The target is the archaeal transcription elongation factor Spt5: MDTDEGQQKRFYAVRTTIGQEKNAATMIYSRLGKMDLGIQSILVTPELRGYIVIEADDATEIEKVLPGISHIRGIVEGNMEIGEIEKFLEPVSAVAKVNLGDIVEFTSGPFKGSRARVTKVDEAKEEITVVLFEATVPIPVTVSGSDIRVVVKED

The starting design is an 84-residue minibinder: MSQRQIEIKAILELARKEPRILLEYNVSKDGRYVSAKIEAENGDILELVIDEDGEIVDLYEYAAGPGESLAELFYEYAREILRQ

A model of the two together, with the target as the first chain:
Amino acid sequence: MDTDEGQQKRFYAVRTTIGQEKNAATMIYSRLGKMDLGIQSILVTPELRGYIVIEADDATEIEKVLPGISHIRGIVEGNMEIGEIEKFLEPVSAVAKVNLGDIVEFTSGPFKGSRARVTKVDEAKEEITVVLFEATVPIPVTVSGSDIRVVVKED
Amino acid sequence: MSQRQIEIKAILELARKEPRILLEYNVSKDGRYVSAKIEAENGDILELVIDEDGEIVDLYEYAAGPGESLAELFYEYAREILRQ
Repeated sequence: MDTDEGQQKRFYAVRTTIGQEKNAATMIYSRLGKMDLGIQSILVTPELRGYIVIEADDATEIEKVLPGISHIRGIVEGNMEIGEIEKFLEPVSAVAKVNLGDIVEFTSGPFKGSRARVTKVDEAKEEITVVLFEATVPIPVTVSGSDIRVVVKED
Repeated sequence: MSQRQIEIKAILELARKEPRILLEYNVSKDGRYVSAKIEAENGDILELVIDEDGEIVDLYEYAAGPGESLAELFYEYAREILRQ
């Protein structure tokens, strides 16, 4: 267990001013060209507001590059493994949490504000098929998962 | 594992294995597109846009010097991950 970690670099979150993530990362990256530090990579993503991720031998290597760089608020205590980064970066499907029988409310389109029960989920197209509560005849309607939100999970 | 998951893993493998990578990674609001810009120490650049099916719908690269480009390495890592 401990021996497997001896060759593995770790991922650290570094706090930045929100909106300045790319600027801070670019300044760090430019400085790395002038230094011989155990820093392997820098990750910037809008999915992680107010943070950048740095892969390094340890946090002390990161501490060596940070002085004088604007918008840095500090290094978050602890570290992450590559698998945690992978999970964090996975795109979230518009229908990933939608199950058959769930009650949804439309957030856009001609049915906005109406509620319906889910009868089919198409993960590949990110579409759902629903039956509106107000219909006296159950007419199925297929819409984008991005046009709904789940308001009641099935019993 | 989906084709896109394999490609995302290959992007991260580039960041882990190639010298001093700056990786910019973005997911579109609806989750349908992943885009990545990868800059390497030697000045190489790779930009990718990947749709929900794992199709690469846009690719730009700049190869600053000789040797394998970042695009060649990306596909090599993706193939290796697929074999697992």

The site centres on an exposed strand of Spt5, Q40 to V44, which pairs with the binder's first strand. On one side, the binder's first helix lies against target F11, I82, E86 and P91. On the other, its loops and strands meet the target helix carrying K22, Y29 and L32. All structures and effects on binding here come from computation, not experiment.

Each mutant is built on the best design so far, called the reference, and compared with it.

## Alanine 15

Q: Binder A15, in the first helix, hydrogen bonds to target Q40 through its backbone. Might the A15->I mutant be expected to bind more poorly?

A: Yes, poorer binding is expected. Isoleucine reaches target F11 and bonds to S41 through its backbone, but binder R16 loses hold of F11 and Q40. A side chain that branches so near the helix may crowd its neighbours.

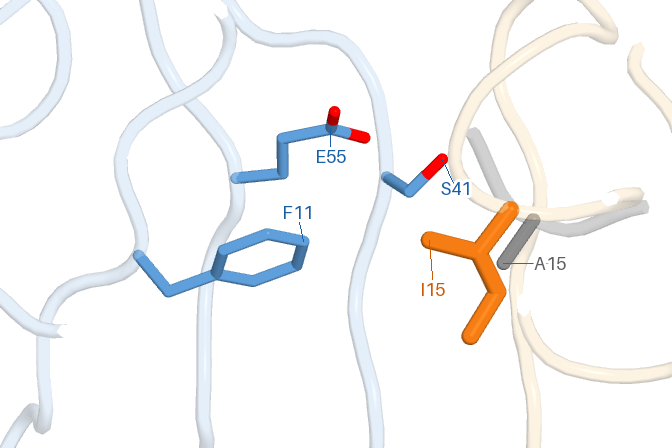
A15->I, with the old side chain gray, the new one orange, and target F11, S41 and E55 blue. Here and below, any dashes link polar atoms that lie close in one sampled model; the discussion ignores those that don't recur across predictions.

## Asparagine 26

Q: Binder N26, on the first strand, rests against target P46. Would the design bind better or worse after N26->E?

A: Better, by prediction, and this mutant becomes the reference. Glutamate still rests on P46, while binder R20 loses a backbone bond to target Q40 and binder V27 leaves target E47. These contacts do not explain the gain.

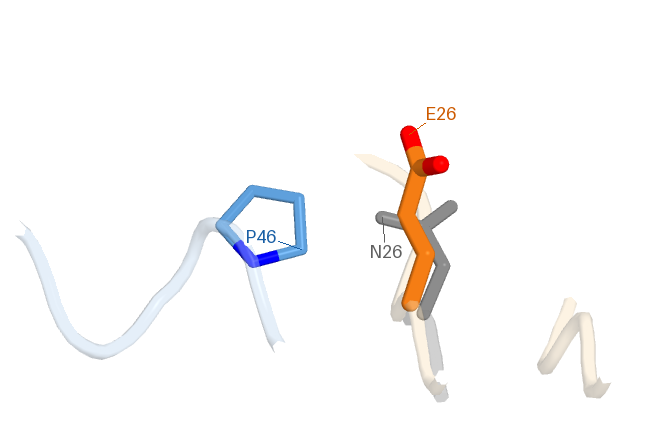
N26->E beside target P46.

## Glutamate 52

Q: Binder E52 sits in a loop with no lasting target contact. Is E52->L predicted to strengthen or weaken binding?

A: Predicted to weaken it greatly, with no reliable bound arrangement. No lost contact accounts for this, though a greasy residue may suit the binder's own loop poorly.

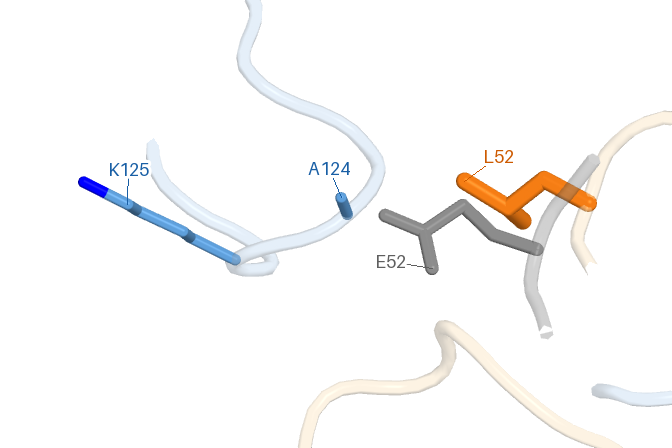
E52->L with target A124 and K125.

## Leucine 23

Q: Binder L23 pairs its backbone with target I42 and V44 and lays its side chain on L43. What is the predicted effect of L23->F on complex formation?

A: Complex formation is predicted to be strongly disfavoured. Phenylalanine keeps those contacts, but binder I8 moves from target P91 to L89, and binder A15 loses its bond to target Q40. The larger ring probably nudges the helix out of place.

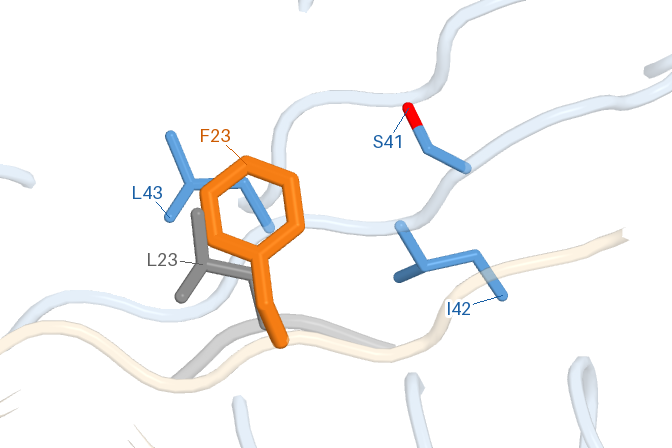
L23->F against target S41, I42 and L43.

## Arginine 20

Q: Binder loop residue R20 touches target L32, hydrogen bonds to the backbones of L32, M35 and L37, and bonds to Y29 through its own backbone. Is R20->V likely to harm binding?

A: Yes, it is predicted to be very harmful. The mutant finds no convincing position on Spt5. Valine cannot make arginine's side-chain bonds and may be too short to compensate by packing.

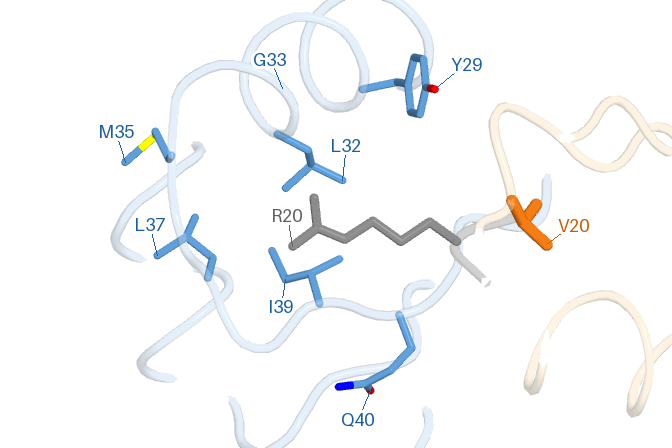
R20->V near target Y29, L32, M35 and L37.

## Glutamate 39

Q: On the binder's second strand, the backbone of E39 hydrogen bonds to target Y29. Might E39->Q be expected to reduce binding?

A: Yes, poorer binding is expected. The Y29 bond stays, and target Q40 gains a backbone bond with binder R20 while losing one with binder A15. Glutamine removes a charge at nearly the same size, but the contacts offer no clear cause.

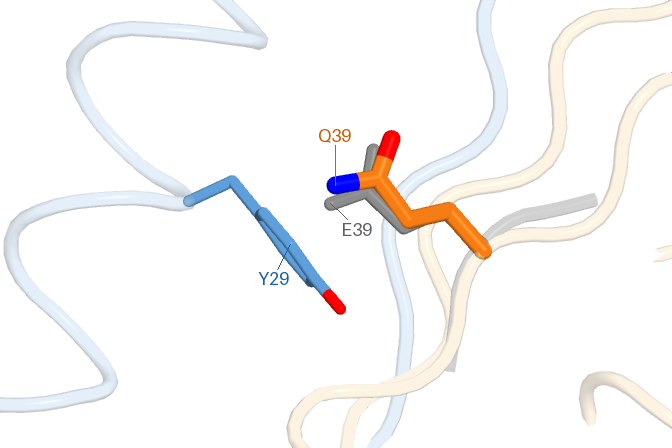
E39->Q beside target Y29.

## Glutamate 24

Q: Binder E24, on the first strand, lies against target K22 in a salt bridge. Would the design bind better or worse after E24->M?

A: Worse, the prediction says. Methionine turns to target A25, T26 and Y29, the binder shifts, and its K9 loses a salt bridge to target E86. The new hydrophobic contacts apparently do not repay the lost charge pairing.

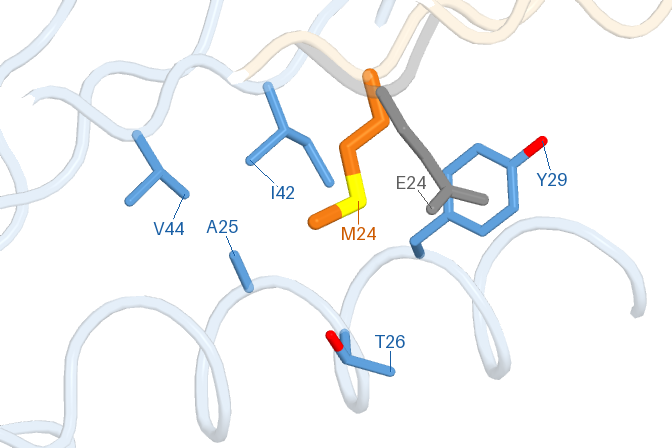
E24->M, with the old binder laid onto the new pose, near target A25, T26 and Y29.

## Leucine 12

Q: From the first helix, binder L12 nestles against the target surface around I82 and E86. Is L12->Y predicted to strengthen or weaken binding?

A: Predicted to weaken it sharply, and no dependable complex emerges. Tyrosine's long, rigid, polar-tipped side chain probably does not fit the space that leucine fills.

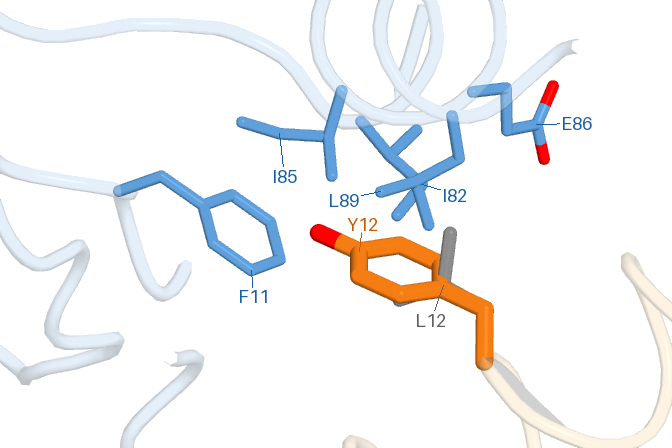
L12->Y, laid onto the earlier design's pose, among target F11, I82, I85, E86 and L89.

## Glutamate 24 again

Q: Aspartate keeps the charge that binder E24 offers target K22, on a chain one carbon shorter. Is E24->D likely to harm binding?

A: Yes, severe harm is predicted, more than with methionine. The binder's placement becomes uncertain. Aspartate may fall short of K22 without offering methionine's alternative packing, and it is generally a poor strand former.

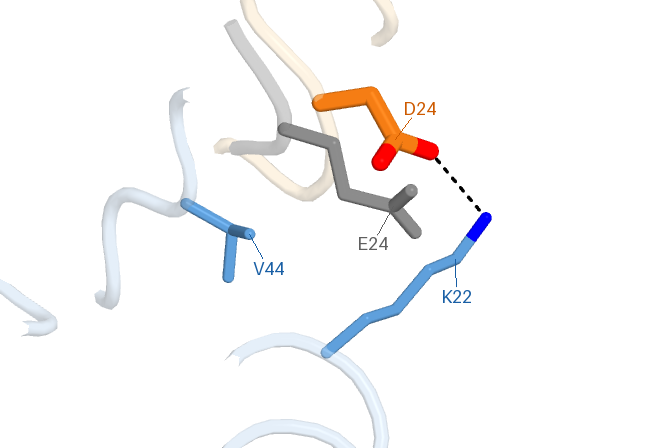
E24->D with target K22 and V44.

## Alanine 15 again

Q: Binder A15 still holds target Q40 through its backbone. Might the A15->N mutant be expected to bind more poorly?

A: Yes, much poorer binding is expected. Asparagine only grazes target Q40 and S41, and binder E18 and R20 lose backbone bonds to target Q40 and Y29, respectively. A polar residue with little liking for helices may unsettle this helix end and the loop after it.

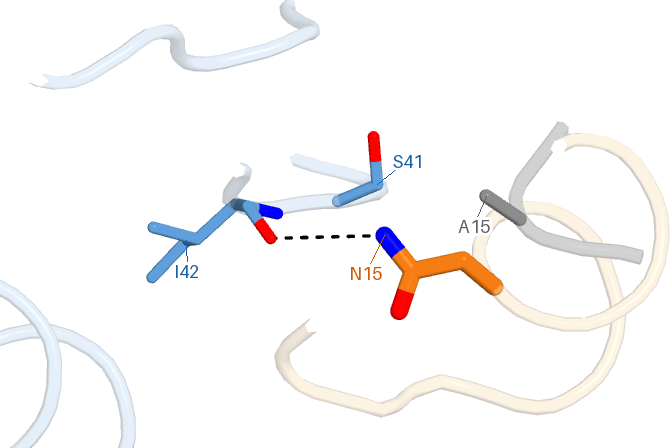
A15->N beside target S41 and I42.

## Glutamate 39 again

Q: Binder E39 meets target Y29 only through its backbone. Would the design bind better or worse after E39->T?

A: It is predicted to bind better, so T39 joins E26 in the reference. Threonine keeps the backbone bond and also presses against Y29. Its short, branched side chain suits a strand, which may matter as much as the added contact.

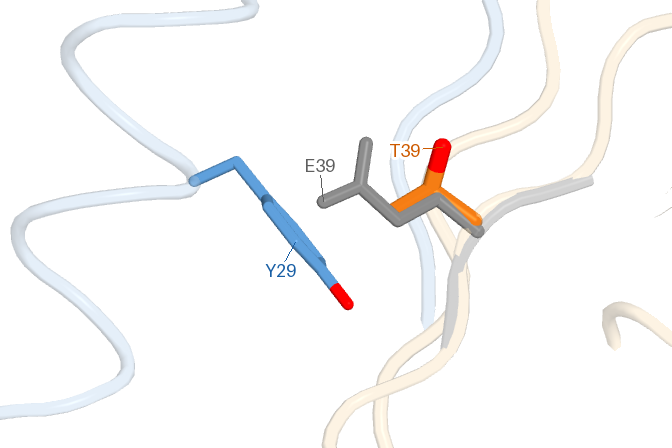
E39->T beside target Y29.

## Tyrosine 25

Q: Binder Y25 makes backbone bonds to target V44 and T45, while its side chain touches target L89 and hydrogen bonds to that residue's backbone. Is Y25->F predicted to strengthen or weaken binding?

A: Predicted to weaken it. Phenylalanine keeps the strand bonds and contacts target L43, T45, F88 and L89, but has no hydroxyl for the L89 backbone. That bond seems worth more than the broader packing.

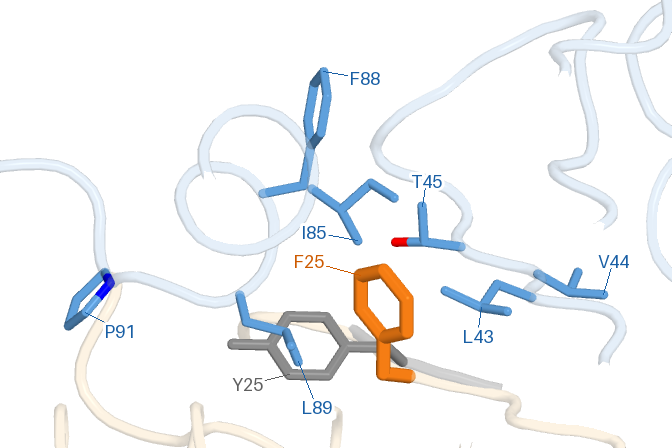
Y25->F among target L43, T45, F88 and L89.

## Threonine 39

Q: Binder T39 now both bonds to and leans on target Y29. What is the predicted effect of T39->L on complex formation?

A: Complex formation is predicted to be heavily disfavoured, leaving no trustworthy bound structure. Hydrophobicity alone does not seem to help here. Leucine's wider, forked end may be hard to fit beside Y29.

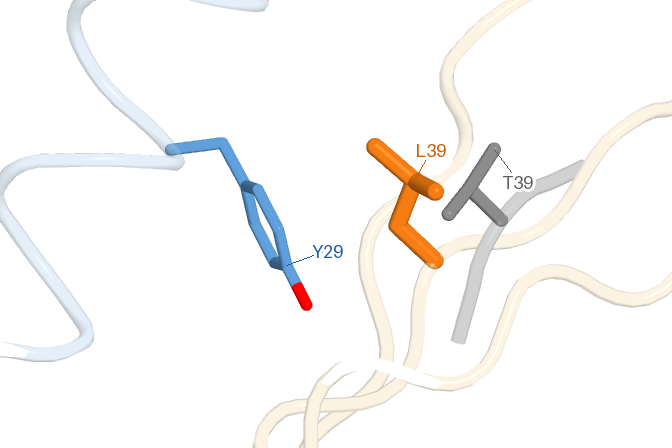
T39->L beside target Y29.

## Back to alanine 15

Q: Binder A15, with its backbone bond to target Q40, has so far fared better than isoleucine or asparagine. Is A15->M likely to harm binding?

A: No, it is predicted to help, and M15 enters the reference. Methionine keeps the Q40 bond and settles against target F11 and S41, although binder T39 stops leaning on target Y29. Unbranched and comfortable in a helix, it probably reaches F11 without displacing binder R16 as isoleucine does.

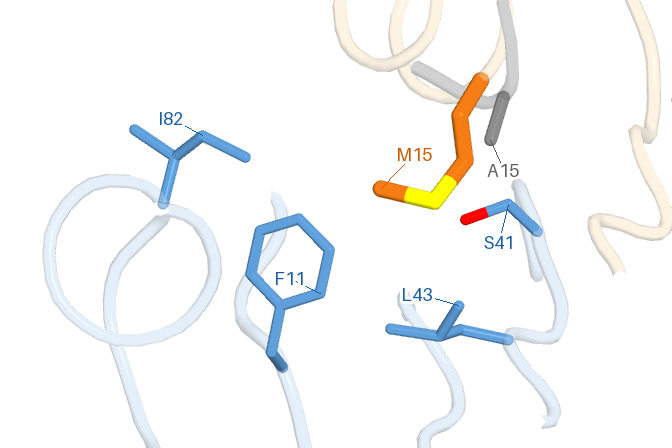
A15->M among target F11, S41, L43 and I82.

## Arginine 4

Q: Early in the first helix, binder R4 lies against target P91. Might the R4->Y mutant be expected to bind more poorly?

A: Yes, poorer binding is expected. Tyrosine still touches P91, but binder I8 and V27 no longer do. The stiff ring may claim the proline at its neighbours' expense, where flexible arginine shares it.

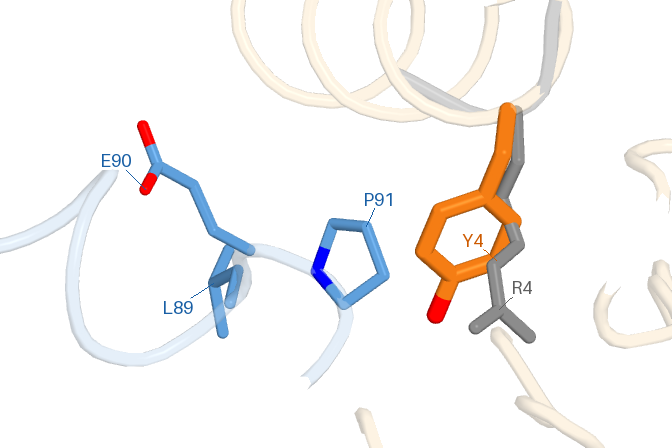
R4->Y, with the old binder laid onto the new pose, near target L89, E90 and P91.

## Glutamate 41

Q: Binder E41, in a loop, hydrogen bonds to target Y29 through its backbone. Would the design bind better or worse after E41->K?

A: Neither; predicted binding is similar, and the reference keeps E41. Lysine makes the same backbone bond, with some reshuffling at binder R20 and T39. Reversing the charge probably matters little because the contact does not use the side chain.

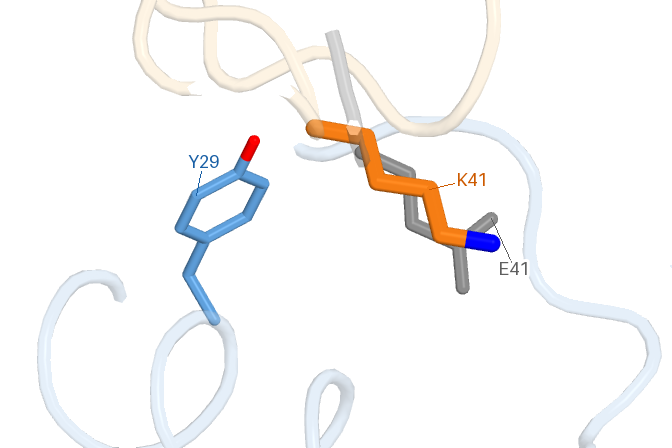
E41->K beside target Y29.

## Isoleucine 21

Q: Binder I21, on the first strand, pairs backbone to backbone with target Q40 and I42. Is I21->D predicted to strengthen or weaken binding?

A: Predicted to weaken it greatly. The pairing survives and binder R16 gains a salt bridge to target E55, though binder M15 loses its bond to target Q40. These changes hardly explain so large a drop. Aspartate may instead destabilise the binder's strand or its internal packing.

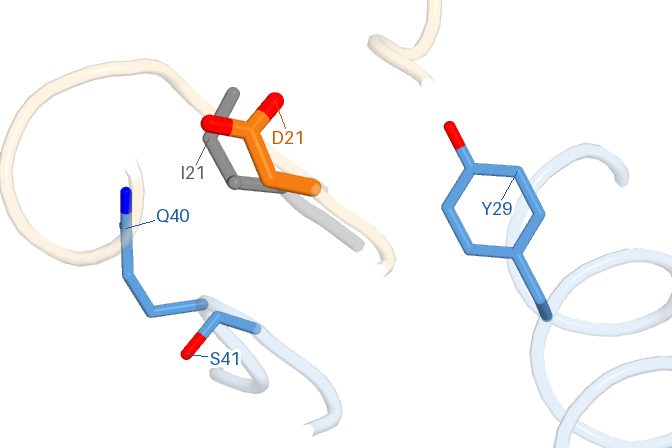
I21->D with target Y29, Q40 and S41.

## Proline 19

Q: Binder P19, in the loop before the first strand, just brushes target Q40. What is the predicted effect of P19->N on complex formation?

A: It is predicted to leave complex formation about the same, and the edit is not kept. Asparagine makes no persistent target contact, so this side chain seems to contribute little to the interface.

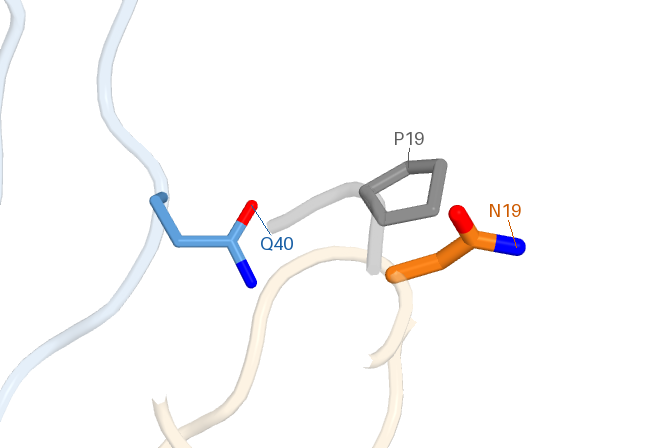
P19->N near target Q40.

## Arginine 20 again

Q: Binder R20 still touches target L32 and bonds to Y29 and the backbones of L32, M35 and L37. Is R20->L likely to harm binding?

A: No, it is predicted to be roughly neutral, and R20 stays. Leucine gives up the side-chain hydrogen bonds but keeps the backbone bond and lies against both Y29 and L32. Reaching further than valine, it may recover through packing what it loses in polar contacts.

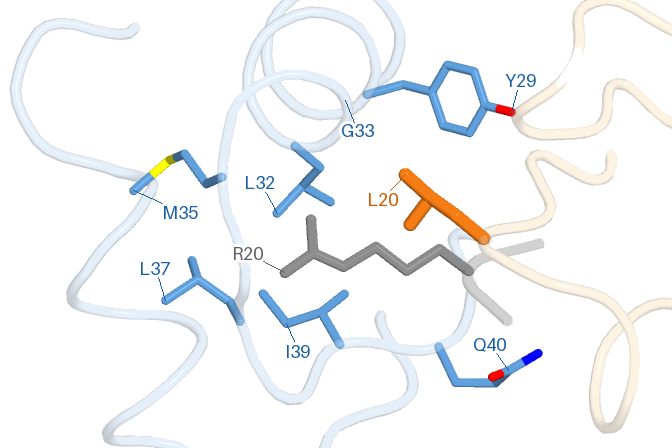
R20->L near target Y29, L32, M35 and L37.

## What Spt5 wants from a binder

The best design carries A15->M, N26->E and E39->T, and is predicted to bind far better than the start: MSQRQIEIKAILELMRKEPRILLEYEVSKDGRYVSAKITAENGDILELVIDEDGEIVDLYEYAAGPGESLAELFYEYAREILRQ

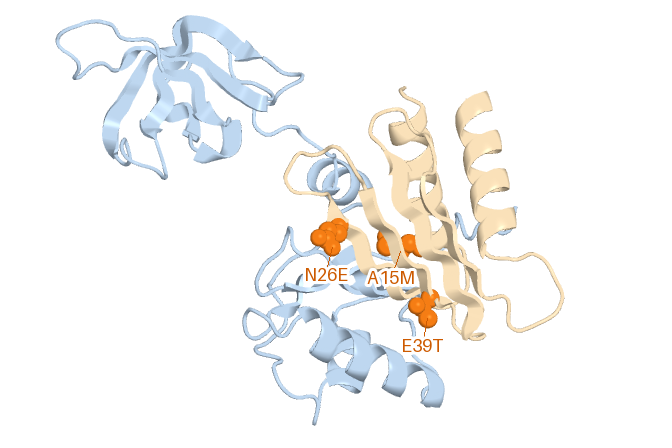
The whole final complex, with the target pale blue, the binder pale orange, and side chains that differ from the start as orange spheres.

The predictions favour a binder strand, residues 21 to 25, paired with target Q40 to V44. Along it they prefer isoleucine to aspartate at 21, leucine to phenylalanine at 23, a glutamate at 24 long enough to reach target K22, and a tyrosine at 25 whose hydroxyl finds the backbone of target L89. Glutamate is favoured at binder position 26, for reasons the contacts leave open.

On the binder's helix, they favour leucine at 12 against target I82, flexible methionine at 15 against target F11, and arginine at 4 sharing target P91 with its neighbours. Near target Y29 and L32, they favour compact threonine at binder position 39 and a side chain with reach at 20, either arginine or leucine. Binder positions 19 and 41 each tolerate the edit tried.

The predictions argue against aromatic rings at binder positions 4, 12 and 23, isoleucine or asparagine at 15, valine at 20, methionine or aspartate at 24, and glutamine or leucine at 39. They also disfavour leucine at 52, so even a residue with no steady role at the interface may not be free to change.